# Mutating a minibinder against a bacterial EndoU nuclease domain

The target is a bacterial EndoU nuclease domain-containing protein from Cyanobacteriota.

Target sequence: MSLIALLQRRVIATPISANLPRRTSDSEFLDDLTNLWFTAHGFDHVFCGEPSDKNIGGLHYVGRYLDLQNRGLAGLLASSTSKAEIEPGAIYTLGVIMLVGDRQVQAPIKGYGYTLNAQDILELATQTYKNNPNSDTITKACLLNVTDDQKTFNTVFVAKNNGIRTFYPDATPDSEKTPKCKG

Starting binder: MSRRDFREYEREIFSILMQNPDFWDSAKNGKRERNALLQFLTAVQAVKKGMSLEEAGEEIKKALS

This is the structural model for those sequences.
Amino acid sequence: MSLIALLQRRVIATPISANLPRRTSDSEFLDDLTNLWFTAHGFDHVFCGEPSDKNIGGLHYVGRYLDLQNRGLAGLLASSTSKAEIEPGAIYTLGVIMLVGDRQVQAPIKGYGYTLNAQDILELATQTYKNNPNSDTITKACLLNVTDDQKTFNTVFVAKNNGIRTFYPDATPDSEKTPKCKG
Amino acid sequence: MSRRDFREYEREIFSILMQNPDFWDSAKNGKRERNALLQFLTAVQAVKKGMSLEEAGEEIKKALS
């Protein structure tokens, strides 16, 4: 069974929505994933990072942060400290500095799910979009409670422009303003 | 494999992908986003299968061609 077919099975385990139908072709499902992850620039935002003049958009995949740090292109912002949230091994928050060309940009706080690997983020966010699709220009945000490697924490999921905008762990979510995700 | 060892292994696999300029051109180019996703999924599969770094590098290179 191909990775694409296995991913579809794991993501679409129940009767599907019109926004992410069950496909009989790996190519069709890959097309659907591409649309979901790129129409709101979520792939770049979550997995790659979107640095700008004054901040760092996204950069929510710990593997990307660690790769940049190992190459000397990002690291701990000197004025901040790494802090374990909830419990050690669940979520860490830290200030991040990143080198972009000849300039430095920074974010005062980024949170990373220590146990969330690339496959976890991909599967969780895709399944959450299936269960919580947005419509047209309406941005939808909801809180997904995740248990990964026996660690339990909240994540923020955001859909925009009929696609995935962001997905990141948040130890102190604003649950009064942000509803729980379905599913 | 311990969780720390697995995360370092995954980081090493994804480092191969993320140091490749063609992946970045695909990921940020509006015409080749499907290729970037396929390359990313190839790296996910390499991790899942426990490929050696050499095997994973060859598979990611094939997905970039």

All structures and binding outcomes here are computational predictions, and none has been measured.

## N to D at position 35, K to R at position 48

What do two conservative mutations in the binder's third helix do?

Prediction: The pair is advantageous and becomes the parent. Binder K48 only grazes target L3, L6 and Q119, whereas the longer arginine packs against L6. Position 35 makes no lasting contact either way, so the arginine is the likelier cause.

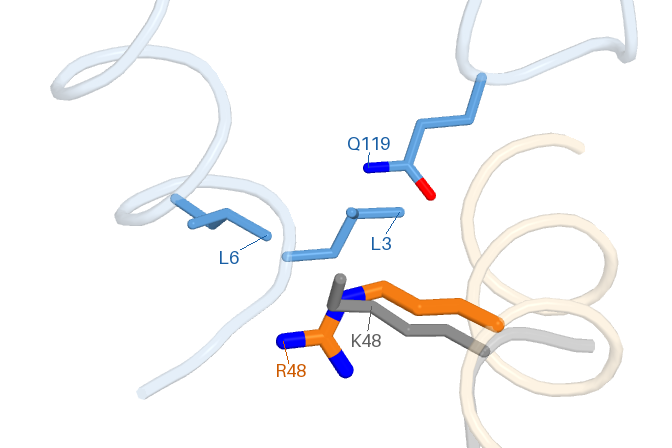
K to R at position 48 near target L3, L6 and Q119, with the old side chain gray, the new one orange and target residues blue. Dashes in these pictures mark polar contacts in a single prediction; some don't hold up in repeat predictions, and the text doesn't count them.

## M to Y at position 18, V to I at position 44

Is there room for larger side chains on the first and third helices?

Prediction: This mutant is advantageous too, and replaces the parent. Where methionine touches only target R64, tyrosine also lies against Y61 and D67 and hydrogen-bonds to the F47 backbone. Isoleucine keeps valine's contacts with target L3 and Q119 and adds A118. Both plausibly fill spare space.

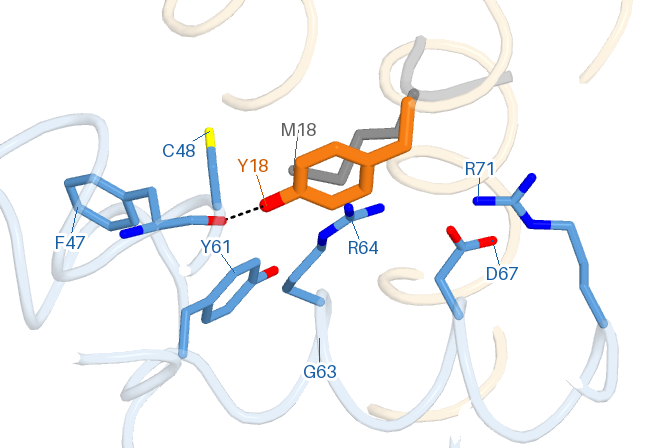
M to Y at position 18, with target F47, Y61, R64 and D67.

## R to H at position 34, L to N at position 37

Can the third helix take a shorter and a more polar residue?

Prediction: The result is severely damaging, and the binder docks differently. Histidine loses arginine's salt bridge to target D31 and hydrogen bonds to S27. Asparagine leaves the largely hydrophobic patch of target L30, L33, T34 and F43 for Y61, N117 and A118. New hydrogen bonds there apparently cannot compensate.

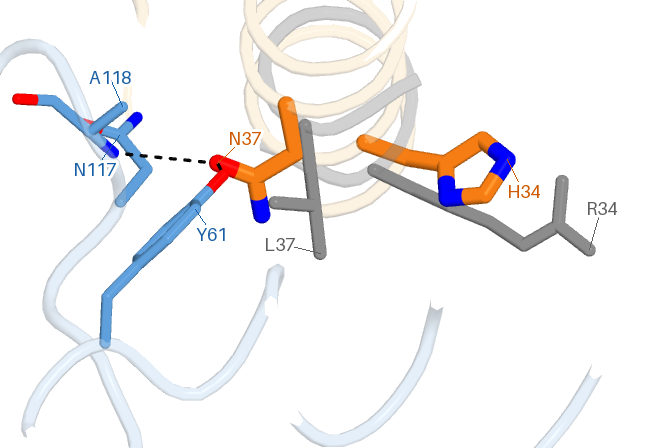
L to N at position 37 and R to H at 34, with the parent overlaid on the new pose near target Y61, N117 and A118.

## R to E at position 4, F to M at 14, D to E at 22, E to R at 33

What follows from two charge reversals and two milder mutations?

Prediction: Together they are advantageous, giving the next parent. Binder E4 hydrogen-bonds to target Y114, where arginine had no stable partner, and binder R33 adds target T34 to the existing F38 contact. Binder M14 retains the packing on target Y61 and A118, while position 22 stays uninvolved. Binder R7 also gains a salt bridge to target D149. No single mutation can be credited.

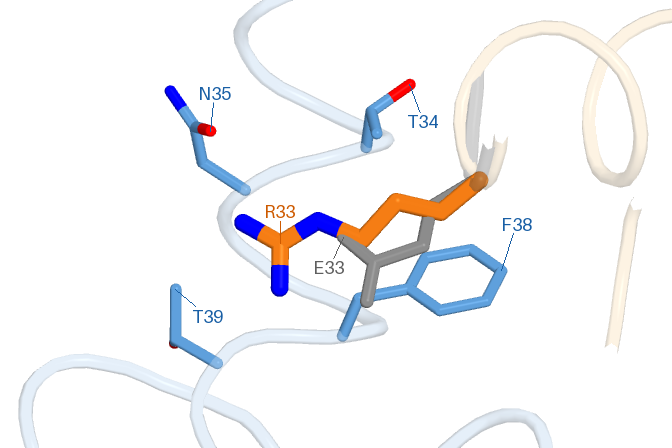
E to R at position 33, with target T34 and F38.

## Q to S at position 19, R to N at position 33

Does shortening two polar side chains matter?

Prediction: The change is tolerated, with no clear gain, so the parent stays. Serine nearly loses glutamine's contact with target R71, and asparagine keeps target F38 but not T34. Those lost contacts seem dispensable.

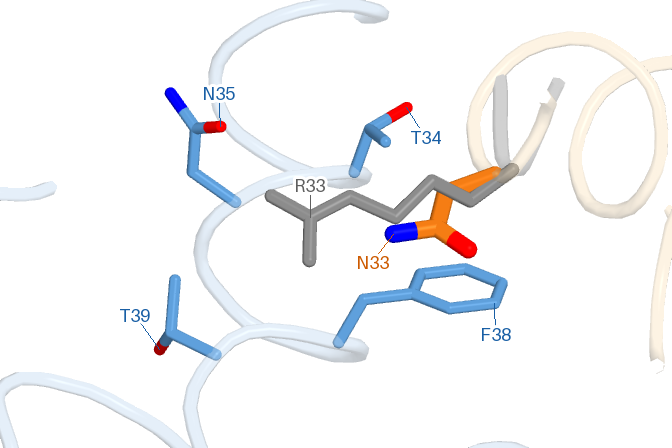
R to N at position 33, with target T34 and F38.

## E to D at position 10, R to I at 33, F to M at 40, I to V at 44

How does the binder fare with four smaller residues?

Prediction: The set is highly damaging, leaving no reliable pose. In the parent, E10 hydrogen-bonds to target Y61 and the A118 backbone, and F40 sits against target F43, F47 and A118. Aspartate may fall short, and methionine lacks the ring. Valine worked at 44 earlier and position 33 accepts varied residues, making them weaker suspects.

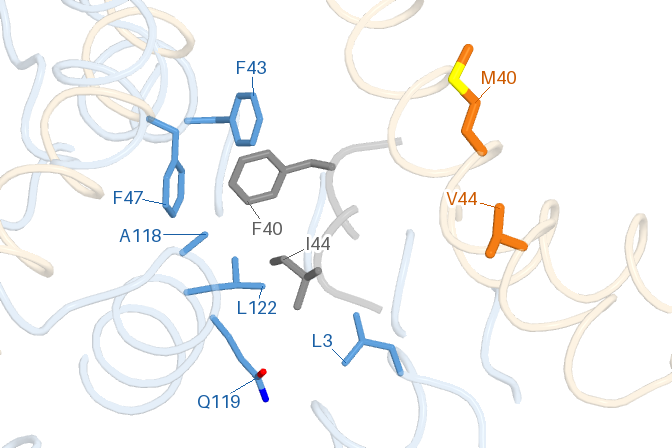
F to M at position 40 and I to V at 44, overlaid on the parent's pose near target L3, F43, F47 and A118.

## R to K at position 3, M to K at 14, R to K at 34, L to F at 37

What happens with three lysines and an aromatic ring?

Prediction: This mutant is very damaging, and the pose moves. Binder K3 loses the salt bridge to target D149, and K14 abandons target Y61 and A118 for D67. Binder K34 still pairs with target D31 but misses S27. Binder F37 reaches more residues, including target W37 and L122, without rescuing the design.

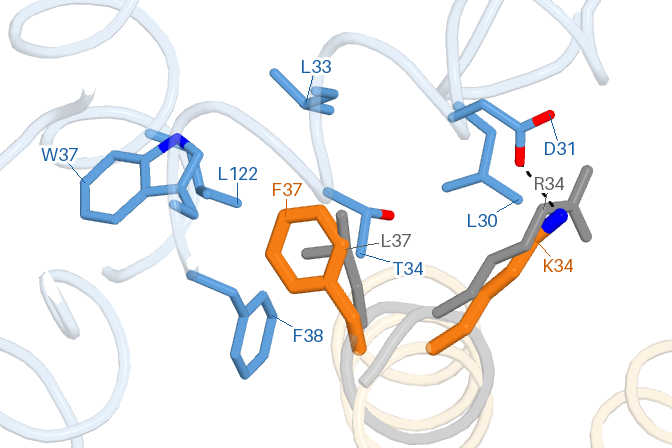
L to F at position 37 and R to K at 34, with target L30, D31, W37 and L122.

## R to H at position 3, R to Q at 11, S to Q at 15, R to I at 34

What is the effect of replacing three arginines and a serine?

Prediction: Heavy damage follows, with a displaced pose. Salt bridges to target D149 and D31 vanish, and the glutamines lose hydrogen bonds to the target's Y114 backbone and D67. Binder I34 finds hydrophobic neighbors in target L33, W37 and F38, apparently a poor trade.

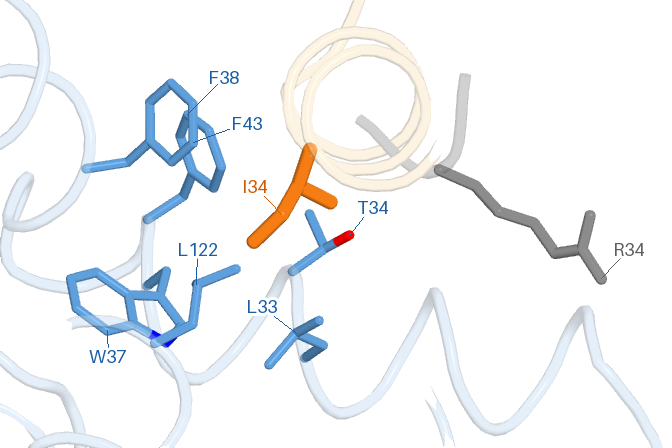
R to I at position 34, with the parent overlaid on the new pose near target L33, W37 and F38.

## E to R at position 10, R to M at 34, L to I at 37, R to N at 48

How does a charge reversal combine with three third-helix mutations?

Prediction: The combination is severely damaging, and no pose is credible. Arginine cannot accept hydrogen bonds as binder E10 does, and methionine cannot form a salt bridge with target D31. Isoleucine branches differently from leucine, and asparagine may not reach target L3 and Q119. Any of these could contribute.

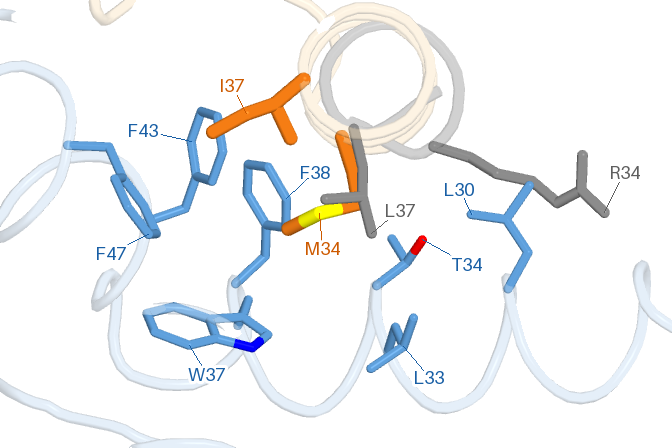
R to M at position 34 and L to I at 37, overlaid on the parent's pose near target L30, L33 and F43.

## S to Y at position 15, I to P at position 44

What do tyrosine and proline do within these helices?

Prediction: They are strongly damaging, with no dependable pose. Tyrosine may crowd the spot where serine hydrogen-bonds to target D67. Proline lacks a backbone NH and probably distorts the helix facing target L3, A118 and Q119.

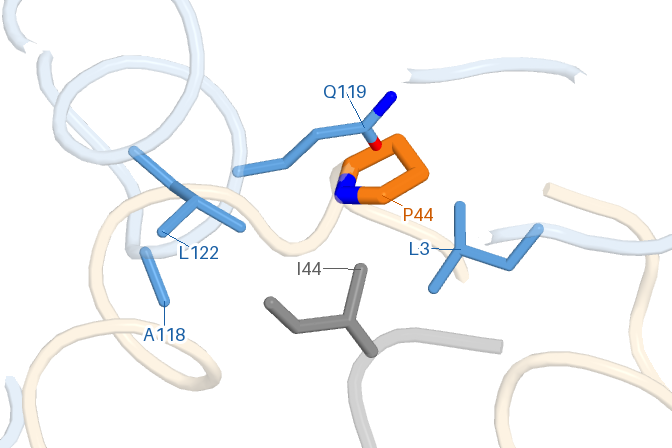
I to P at position 44, overlaid on the parent's pose near target L3, A118 and Q119.

## R to E at position 3, Q to P at 19, W to L at 24, R to E at 33

What about mutations spread over all three helices?

Prediction: The damage is large, and the binder shifts. Binder E3 loses the pairing with target D149, now a like charge, and P19 loses target R71. Leucine scarcely reaches target R64, whereas tryptophan covers both R64 and C48. Binder E33 keeps target F38, as in the starting design.

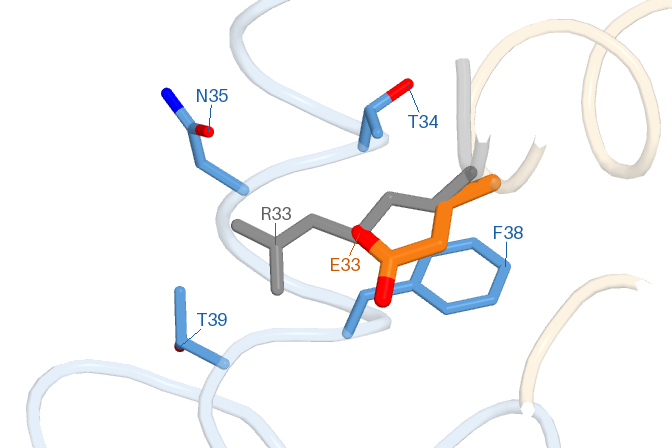
R to E at position 33, with target T34 and F38.

## E to V at position 10, L to Q at position 37

Can one site turn nonpolar while another turns polar?

Prediction: The exchange is very damaging and yields no convincing pose. Valine cannot hydrogen-bond to target Y61 or A118, while glutamine would place an amide among target L30, L33 and F43. Both look mismatched.

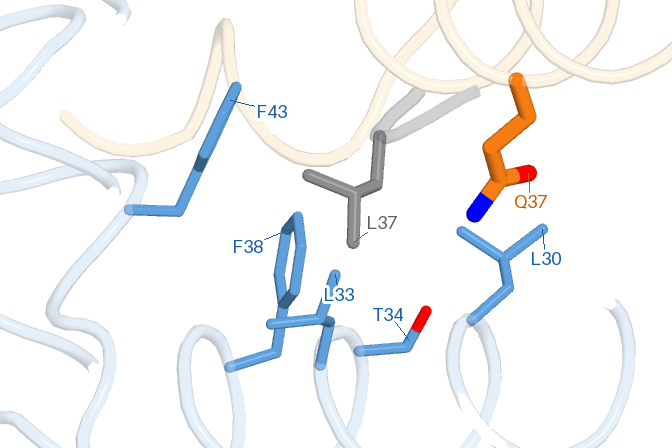
L to Q at position 37, overlaid on the parent's pose near target L30, L33 and F43.

## E to R at position 4, Y to F at 18, L to F at 37, I to L at 44

How does a reversion fare alongside three modest substitutions?

Prediction: This mutant is damaging, though not drastically. Binder R4 loses target Y114. Binder F18 preserves the ring's packing but, lacking a hydroxyl, drops the bond to target F47. Binder L44 loses target A118, and the wider contacts of F37 again fail to compensate.

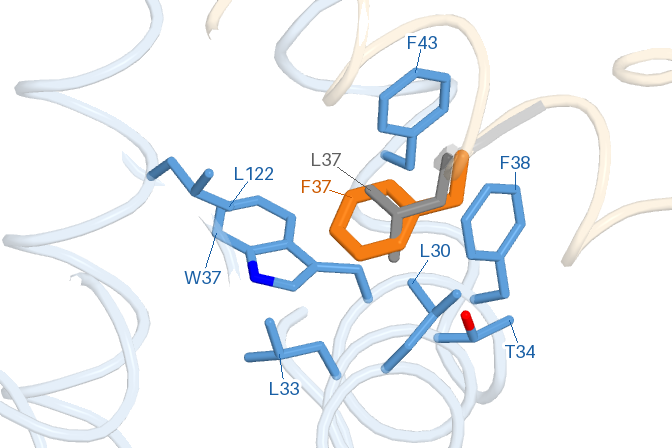
L to F at position 37, with target L30, W37, F38 and L122.

## E to Q at position 4, Y to G at 18, F to Y at 23, R to K at 48

What if one side chain disappears and three change subtly?

Prediction: The outcome is severely damaging, with a shifted pose. Glycine gives up all of tyrosine's contacts and may loosen the helix. Binder Q4 and Y23 lose target Y114 and F43 respectively, while K48 hydrogen-bonds to target Q119 but leaves L3.

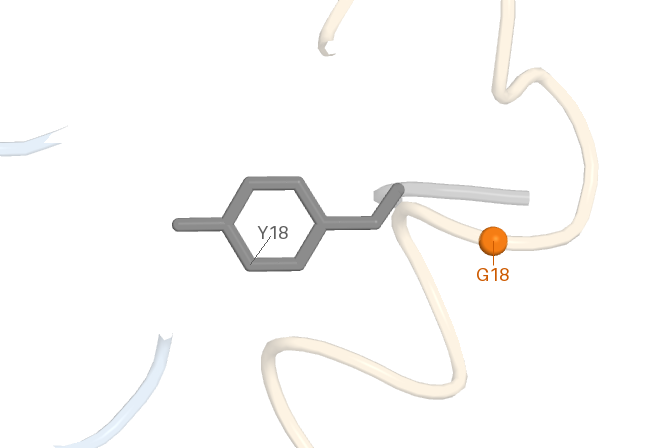
Y to G at position 18, with the parent overlaid on the new pose and no target residue near enough to show.

## I to F at position 44, R to K at position 48

Do a ring and a lysine suit the third helix?

Prediction: The pair is plainly damaging. Phenylalanine reaches target L122, but binder positions 41, 44 and 48 all lose target L3. Lysine also lands near target R10, where like charges may repel.

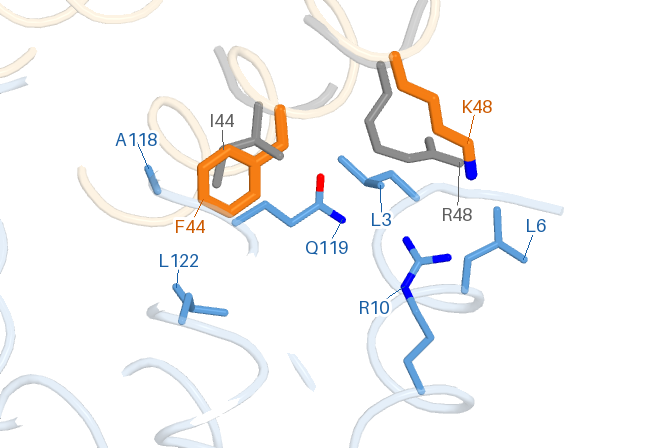
I to F at position 44 and R to K at 48, with target L3, R10 and L122.

## M to D at position 14, Q to Y at position 19

How does the first helix respond to an acid and an aromatic?

Prediction: These mutations are highly damaging, and the binder moves. Neither keeps a stable contact. Like lysine earlier, aspartate leaves target Y61 and A118, suggesting that this site disfavors charge. Tyrosine loses glutamine's contact with target R71.

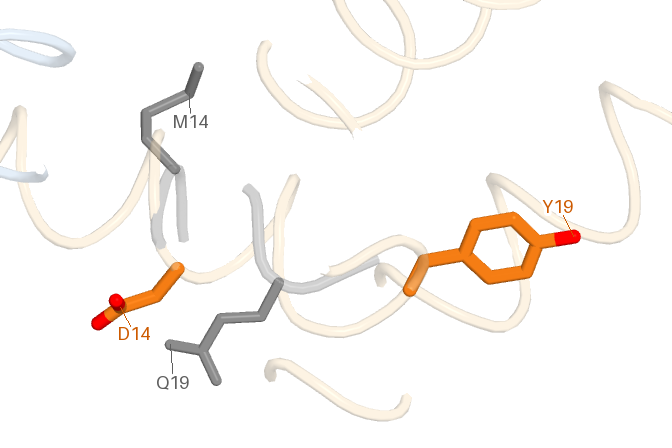
M to D at position 14 and Q to Y at 19, with the parent overlaid on the new pose and no target residue near enough to show.

## Y to W at position 18, Q to V at position 45

What do a larger ring and a branched side chain bring?

Prediction: They are strongly damaging and displace the binder. Tryptophan touches only target R71, perhaps being too bulky for tyrosine's niche beside Y61, R64 and D67. Valine keeps glutamine's contact with target L3, although it suits helices less well.

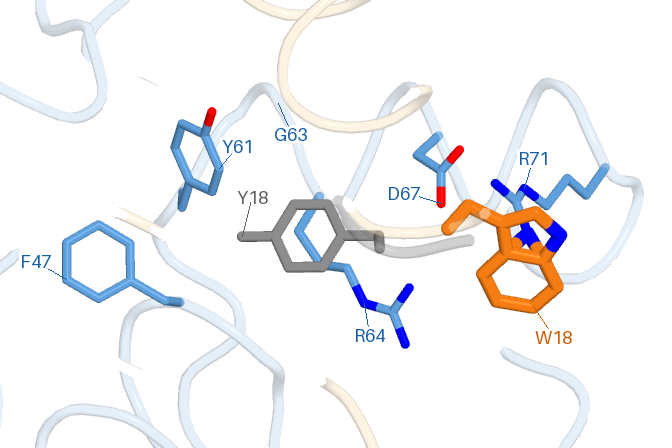
Y to W at position 18, with target Y61, R64, D67 and R71.

## The final design and what the target wants

The best design is the parent formed by the fourth mutant, carrying the first, second and fourth sets of mutations. It is predicted to bind far better than the starting binder, with a confidently modelled interface.

Final binder: MSREDFREYEREIMSILYQNPEFWDSAKNGKRRRDALLQFLTAIQAVRKGMSLEEAGEEIKKALS

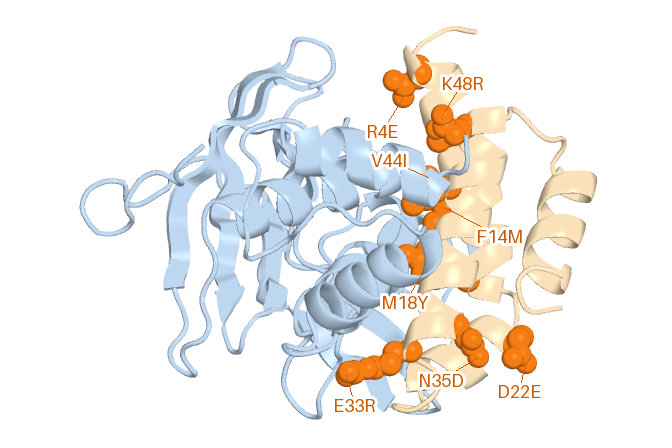
The final complex, with the target pale blue, the binder pale orange and side chains that differ from the start as orange spheres.

Because the mutations come in groups, each position's preference is an inference. On the binder's first helix, the predictions favor arginines at 3 and 7 for target D149, and glutamates at 4 and 10 for target Y114 and Y61. They also favor an uncharged, hydrophobic residue at 14, a small hydrogen-bonding one at 15, and tyrosine at 18, offering both a ring and a hydroxyl.

Further along, the favored binder keeps F23, L37 and F40 against the hydrophobic surface around target F43, W24 against target C48 and R64, and R34 beside target S27 and D31. Binder I44 and R48 cover target L3 and Q119. Binder positions 19 and 33 have some freedom.

The predictions argue against replacing binder E10 or R34, putting polar residues at 37 or charge at 14, introducing proline or glycine into the helices, and adding bulk merely to touch more of the target.